Researcher: The target is the ligand binding domain of an AsnC/Lrp transcription regulator from a Thorarchaeota archaeon: MTVTAYILLNVEMSAQPAVLEALKKMEPIREVHIIFGAFDIIVKAEFEDNVHLGSFIVDELKSLEGVLEAQTNVCAADL

The starting antibody Fv, numbered sequentially along each chain, is: VH: EVQLVESGGSVVQPGRALRLSCAASGITISDHDMYWVRQAPGKGLEWLGVIWGESGVTYYADSVKGRFTISRDNSKNTLYLQMNSLRIEDTAVYYCAKDPDGETISRFGMDVWGQGTTVTVSS VL: QSVLTQPRSVSGSPGQSVTISCTGTSSDVRRFSYVSWYQQHPGKAPKFMIYDVSKRASGVPDRFSGSKSGNTASLIISGLQAEDEADYYCSSRKSVKSVVFGGGTQLTVL

In silico complex, binder last:
């Protein structure tokens, strides 16, 4: 059973190209989009479970230079 | 046709510096991750580092970090490897390579390689 | 300590099949998801053969295939031909920032 999340990122303007390039190399990532509004980037990602999601946020995403904020929105279970 | 051609390999003494070039044709190098890889005589392939296409950010293998610098000149469509403080164990054939074309997030590889340039470090 | 372990050598007869393994030593199998394979004949540059575990590069014969199970990727060569005698390398990301090659496998066609 997989866990799907949409992650919203705010990123330093100068770091945005490097953050986008890094995201595209991360195995859990399925979609990456530049967006307008309160956040700069939205990411769709899939994980084995919530432990995998948690370790990804801490070990991979928050370690990227220039990431100012990350908001994780986990999808509800399928209906 | 995509082509990568390395040059600048020579025989040098330990402690000296050398700059290698990788001239690209058929692609724009800033659209690609570009790699340097070496192979010592009779040994396997060793990844040395990368320059990412859009951002130009560089990363290095621990074995060369602090001694080697990857750069590029996009107006000349040329990738460079600056090698400082050369050691006998840096003796190898040096290759440049590019990442595959495409837009998939999961794509990984080195689809086009140069033919290599030989560096010999000896006293 | 290599992150990717390959057998030093394998051999097979013309027409038979061989498998070359590539085993990650890291417990994080997620970084082992995208493996590529390269063929290198003596004195030549490596040639891109397989990417994304199992996809053949342009111009590679369908007798070359790739698979993965757990922390081991495999290059399978069926219908061996004399020209397949070469060194074979697997490669994967060690991290977002770095790449690793296996130690290489020498294939002999007897």
């Amino acid at each position: 059973m997989t866990v799907t999340a949409y992650i919203l990122l705010n990123v330093e303007m100068s770091a945005q190209p490097a953050v986008l390039e890094a995201l595209k190399k991360m195995e859990p990532i399925r979609e990456v989009h530049i967006i307008f509004g309160a956040f700069d980037i939205i990411v769709k990602a899939e994980f084995e479970d919530n432990v995998h999601l948690g370790s990804f946020i801490v070990d991979e995403l928050k370690s990227l230079e220039g990431v100012l904020e990350a908001q994780t929105n986990v999808c509800a279970a399928d209906l | 046709e995509v082509q990568l051609v390395e040059s600048g390999g020579s025989v040098v003494q330990p402690g000296r510096a050398l700059r290698l070039s990788c001239a690209a044709s058929g692609i724009t190098i800033s659209d690609h991750d570009m790699y340097w890889v070496r192979q010592a005589p009779g040994k396997g392939l060793e990844w040395l580092g990368v320059i990412w296409g859009e951002s130009g950010v560089t990363y290095y293998a621990d074995s060369v970090k602090g001694r080697f610098t990857i750069s590029r000149d996009n107006s000349k469509n040329t990738l460079y490897l600056q090698m400082n403080s050369l050691r006998i164990e840096d003796t190898a054939v040096y290759y440049c390579a590019k990442d595959p074309d495409g837009e998939t997030i999961s794509r990984f590889g080195m689809d086009v390689w140069g033919q290599g340039t030989t560096v010999t470090v000896s006293s | 300590q290599s992150v990717l372990t390959q057998p030093r050598s394998v051999s097979g007869s013309p027409g038979q099949s061989v498998t070359i393994s590539c085993t990650g030593t890291s417990s994080d199998v997620r970084r082992f998801s995208y493996v590529s394979w390269y063929q290198q004949h003596p004195g030549k540059a490596p040639k891109f053969m397989i990417y994304d575990v199992s996809k053949r590069a342009s111009g590679v014969p369908d007798r070359f295939s790739g698979s993965k199970s757990g922390n081991t990727a495999s290059l399978i060569i069926s219908g061996l031909q004399a020209e397949d005698e070469a060194d074979y390398y697997c490669s994967s990301r060690k991290s977002v920032k770095s790449v690793v090659f296996g130690g290489g496998t020498q294939l002999t066609v007897l």

How does it sit?

Modeller: Every structure and outcome here is a prediction, and none rests on binding measurements. The Fv covers the target's helix from P17 to K25 and the loop beyond. Heavy G53, E54 and S55 hydrogen-bond to target E21, heavy W52 lies against the helix, and heavy D33 forms a salt bridge with target K25. Heavy I105 contacts target K24, I29 and E31, while light CDR1 meets target E27, H52 and E60.

Researcher: The first step pairs heavy E54R with light R30Q. The glutamate rests on target E21, the arginine on target H52. What happens?

Modeller: Predicted binding is about unchanged, so the start remains the current lead. Heavy R54 keeps the backbone hydrogen bond to E21, and light Q30 only grazes target E27. Neither old side chain seems essential.

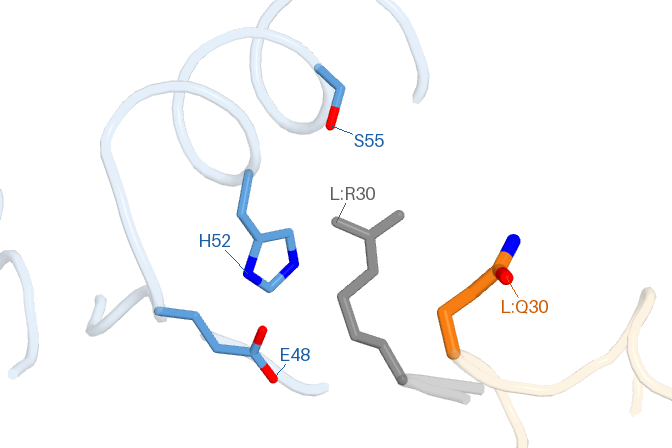
Light R30Q near target E48, H52 and S55, with the old side chain gray, the new one orange and target residues blue. In every panel, a dashed line is a polar contact in that particular model; some don't hold up in repeat predictions, and the text doesn't count them.

Researcher: What about light R30Y with light Y34N, giving up contacts with target H52 and E27?

Modeller: The modelled interaction holds level, and neither is kept. Y30 hydrogen-bonds to target E60 while N34 hardly reaches E27, so gain and loss may cancel.

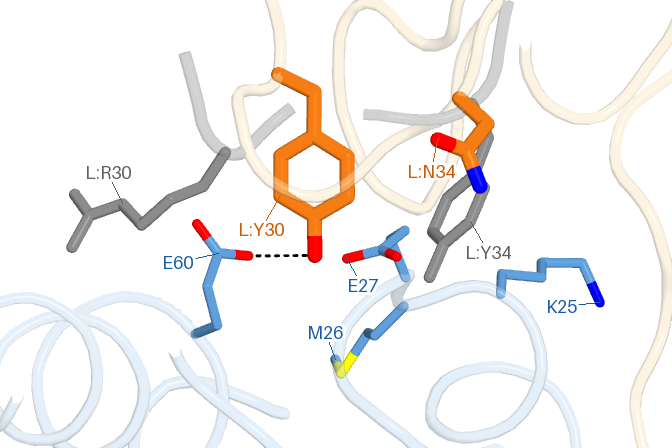
Light R30Y and Y34N with target K25, M26, E27 and E60, the old binder overlaid on the new pose.

Researcher: Light F32Y and V35K change residues with no steady target contact. Does that matter?

Modeller: The pair is predicted to stabilize the complex and enters the current lead. Y32 lies against target E27 and hydrogen-bonds to E60, and light S33 and Y34 gain backbone hydrogen bonds to E27. K35 makes no steady contact. The loop may sit better, though the credit is shared.

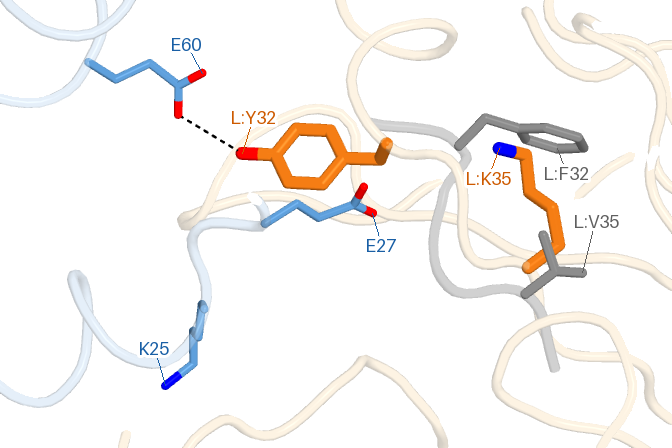
Light F32Y and V35K with target K25, E27 and E60.

Researcher: Next come heavy E103D and light R31S. The glutamate has no steady contact, and the arginine forms a salt bridge with target E60.

Modeller: That is a predicted gain, and both carry forward. D103 has no steady contact either, and S31 merely brushes target E27, P28, H52 and F56. The contacts don't explain the gain, but the bridge appears dispensable.

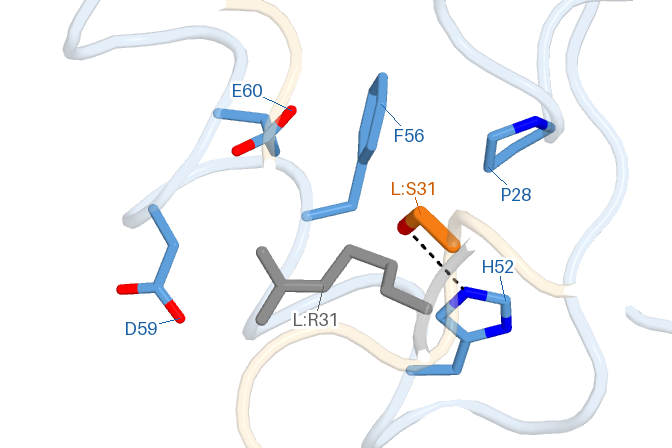
Light R31S with target P28, H52, F56, D59 and E60.

Researcher: And heavy D33K with heavy G53Y? D33 pairs with target K25 close to E21, and G53's backbone bonds to E21.

Modeller: They are predicted to destabilize the complex severely and are dropped. No reliable pose emerges. Lysine could repel K25, or tyrosine could crowd the helix, but the effects can't be separated.

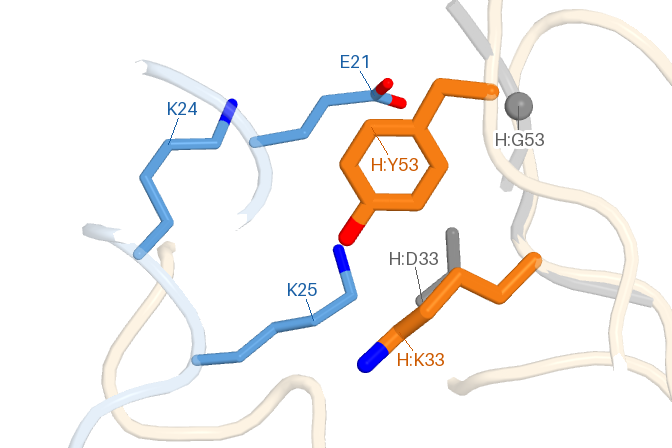
Heavy D33K and G53Y overlaid on the earlier design's pose, with target E21, K24 and K25.

Researcher: In heavy S106H, the serine hydrogen-bonds to the backbone of target K24 and M26 and touches E27. How does histidine fare?

Modeller: It is predicted to improve binding and joins the current lead. H106 keeps those contacts and adds hydrogen bonds to the backbone of target E27 and I29. Heavy D103 also gains a salt bridge with target K24. The longer polar side chain probably reaches backbone groups that serine cannot.

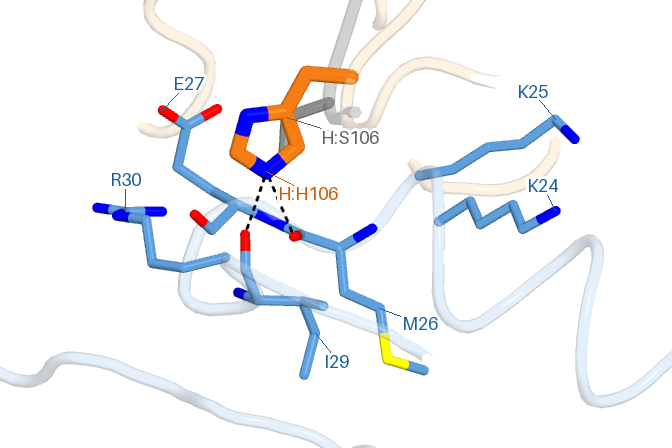
Heavy S106H with target K24, M26, E27 and I29.

Researcher: Then heavy I105V with light Y32L? I105 lies against target K24 and I29 through V32, while Y32 now just skims K25 and E27.

Modeller: The modelled interaction gets weaker, so neither stays. V105 touches only K24, L32 has no steady contact, and heavy D103's bridge and light S33's bonds to E27 disappear. Valine may be too short for this patch, though it isn't tested alone.

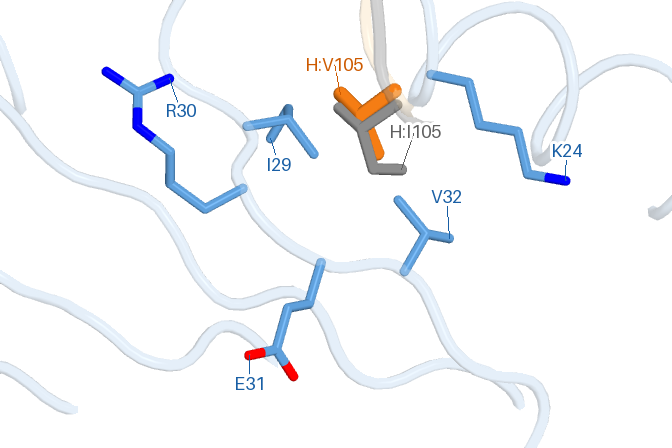
Heavy I105V with target K24, I29, R30, E31 and V32.

Researcher: Heavy S55 contacts target P17 and A18 and bonds to E21 through both backbone and side chain. What does S55L do?

Modeller: It brings a large predicted loss, and serine stays. Leucine still contacts P17 and A18, but heavy positions 53 to 55 lose their hydrogen bonds to E21. A bulkier side chain without a hydroxyl probably dislodges the loop.

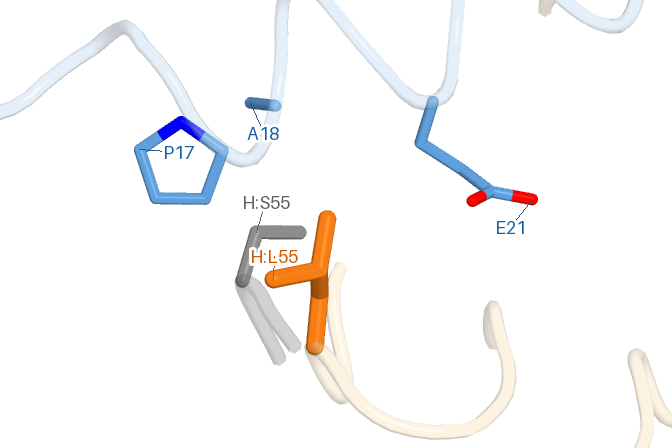
Heavy S55L with target P17, A18 and E21.

Researcher: What of light Y32N, where the tyrosine skims target K25 and E27?

Modeller: Predicted binding barely moves, and the current lead stands. N32 has no steady contact, and light S33 loses its bonds to E27, apparently at little cost.

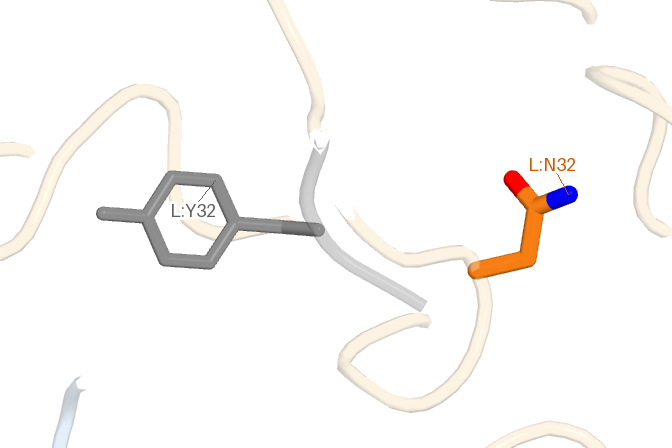
Light Y32N, the old binder overlaid on the new pose, with no target residue close enough to draw.

Researcher: Light R93 lies against target K25, like charge beside like. How about R93L?

Modeller: It is expected to hurt and is set aside. Leucine scarcely reaches K25, and heavy D103's bridge and light S33's bonds to E27 go. Arginine's reach may be worth more than the repulsion costs.

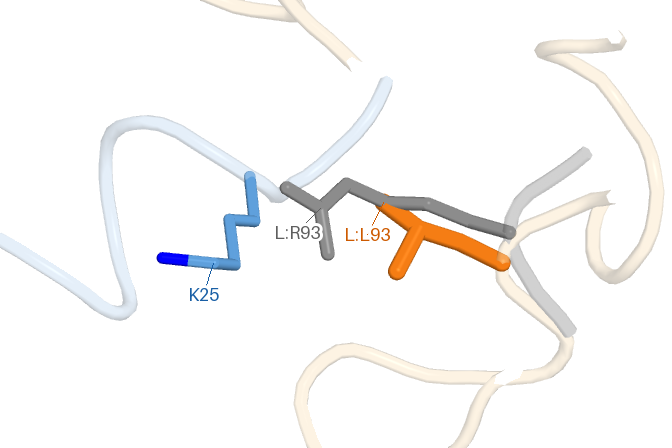
Light R93L with target K25.

Researcher: And light Y34H, where tyrosine only grazes target E27?

Modeller: No real change is predicted, so tyrosine stays. Histidine grazes E27 too, which suggests either ring will do.

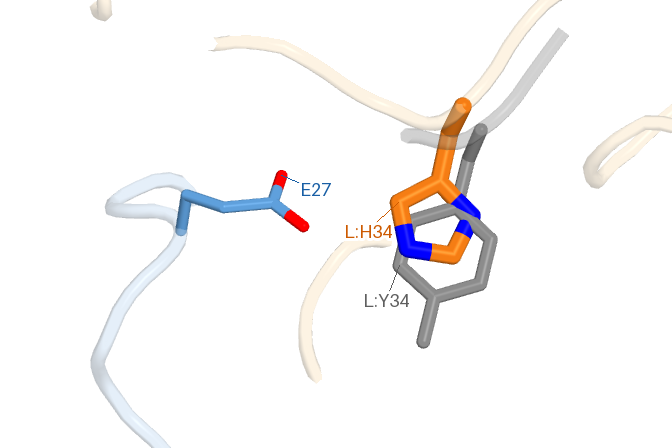
Light Y34H with target E27.

Researcher: Now heavy S55E with light R93S, replacing the serine bonded to target E21 and the arginine against K25.

Modeller: The pair is predicted to impair binding sharply and is discarded. The Fv finds no dependable pose. Glutamate could repel E21, and serine may fall short of K25.

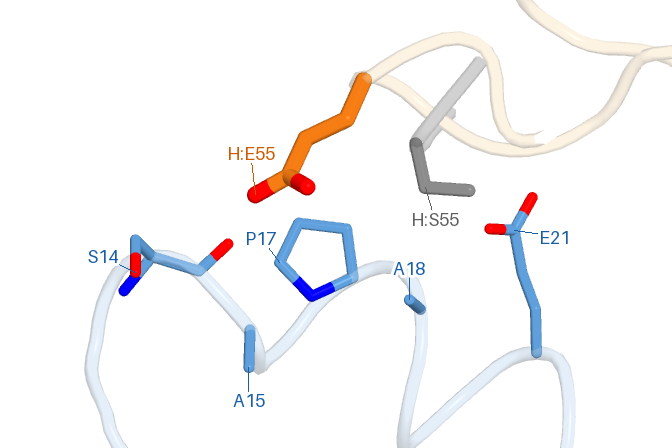
Heavy S55E overlaid on the earlier design's pose, with target P17, A18 and E21.

Researcher: Light S33 hydrogen-bonds to target E27 through backbone and side chain. What follows from S33I?

Modeller: The prediction is about even, leaving the current lead in place. Isoleucine only brushes E27, so those bonds seem to contribute little.

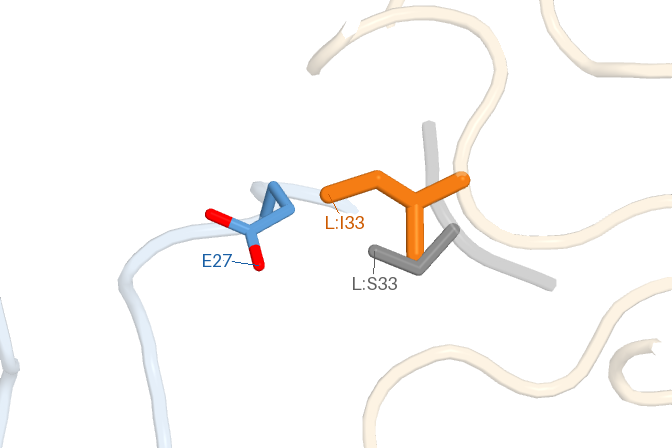
Light S33I with target E27.

Researcher: What about heavy S55P, at the serine touching target P17, A18 and E21?

Modeller: The modelled interaction gets much weaker, and proline is not kept. It still meets P17 and A18, but positions 53 to 55 again lose their bonds to E21. Proline has neither a hydroxyl nor a backbone NH to donate, which likely matters here.

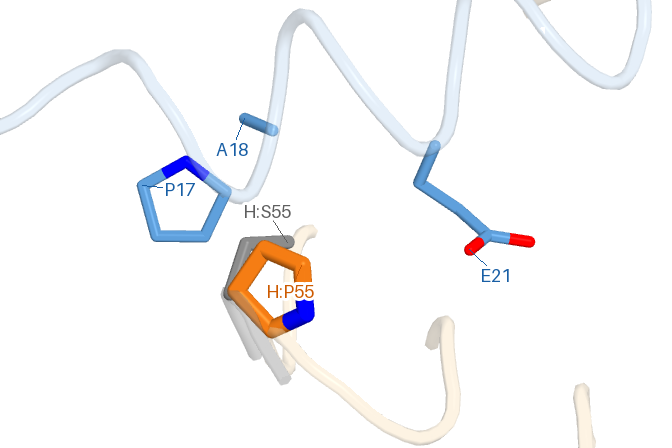
Heavy S55P with target P17, A18 and E21.

Researcher: Heavy E54 now touches target P17, with its backbone bonded to E21. And E54L?

Modeller: That substitution is expected to help and goes into the current lead. Leucine keeps the bond and rests on both P17 and E21. Since the earlier variant with arginine gained nothing, nonpolar packing is a likelier reason than just removing the negative charge.

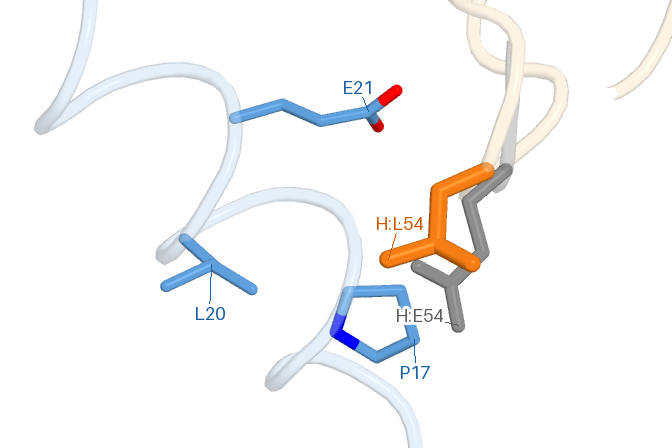
Heavy E54L with target P17, L20 and E21.

Researcher: Take heavy S55Y with light Y34H. The serine bonds to target E21, and the tyrosine now rests on E27.

Modeller: The predicted loss is large, so neither carries forward. Y55 touches only P17, and heavy L54 loses its contact there. H34 adds a backbone bond to E27. Y34H alone was neutral earlier, which points to the bulky ring at 55.

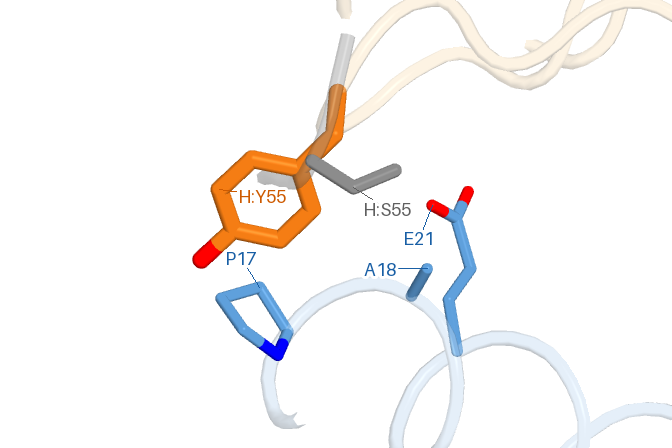
Heavy S55Y with target P17, A18 and E21.

Researcher: How does light Y32M fare, given tyrosine's faint contact with target K25 and E27?

Modeller: Modelled binding is much the same, and tyrosine stays. Methionine makes no steady contact. Light R30 gains a salt bridge with target E48 and a hydrogen bond to H52, without evident benefit.

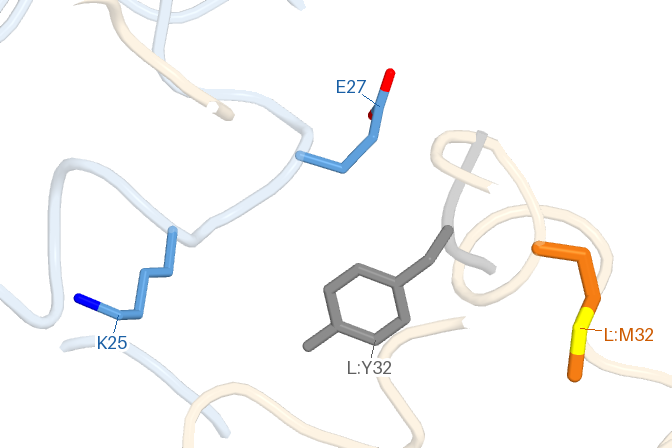
Light Y32M with target K25 and E27.

Researcher: And heavy S55V with light Y34K, again changing the residues on target E21 and E27?

Modeller: Together they are predicted to destabilize the complex greatly and are dropped. K34 still rests on E27 and adds a backbone bond. V55 keeps its contacts with P17 and A18 and its backbone bond to E21, but lacks serine's hydroxyl bond. That loss fits the other substitutions at 55, though K34 may contribute.

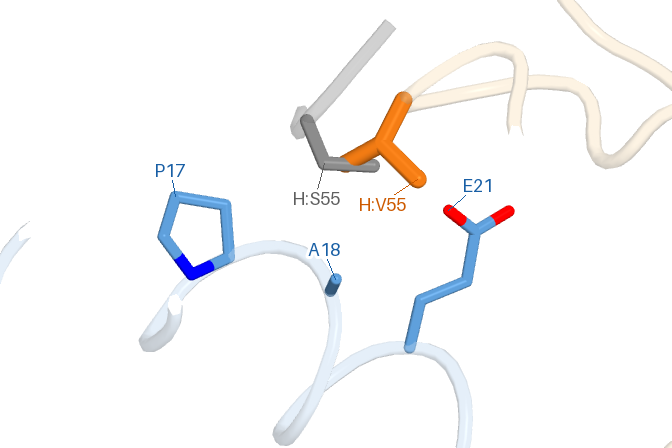
Heavy S55V with target P17, A18 and E21.

Researcher: Which design is best overall?

Modeller: The current lead, with heavy E54L, E103D and S106H and light R31S, F32Y and V35K. It is predicted to bind far better than the start, with a confidently modelled interface: VH: EVQLVESGGSVVQPGRALRLSCAASGITISDHDMYWVRQAPGKGLEWLGVIWGLSGVTYYADSVKGRFTISRDNSKNTLYLQMNSLRIEDTAVYYCAKDPDGDTIHRFGMDVWGQGTTVTVSS VL: QSVLTQPRSVSGSPGQSVTISCTGTSSDVRSYSYKSWYQQHPGKAPKFMIYDVSKRASGVPDRFSGSKSGNTASLIISGLQAEDEADYYCSSRKSVKSVVFGGGTQLTVL

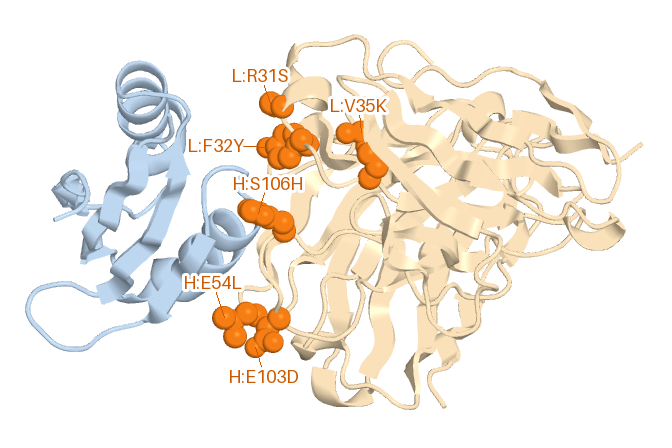
The final complex, target pale blue and binder pale orange, with side chains that differ from the start as orange spheres.

Researcher: So what does this target want from a binder?

Modeller: The predictions favor hydrogen bonds to target E21 from heavy positions 53 to 55, with a small hydroxyl side chain at 55 and a nonpolar leucine at 54. They favor histidine at heavy 106 for the backbone from target K24 to I29, and probably isoleucine's reach at heavy 105. Around target K25, they support keeping light R93 and, less certainly, heavy D33, while heavy W52 and light V96 pack there untested. Light CDR1 is more forgiving, and extra contacts there need not help. Avoid replacing heavy S55, shortening light R93 to leucine, or combining a positive charge at heavy 33 with bulk at heavy 53.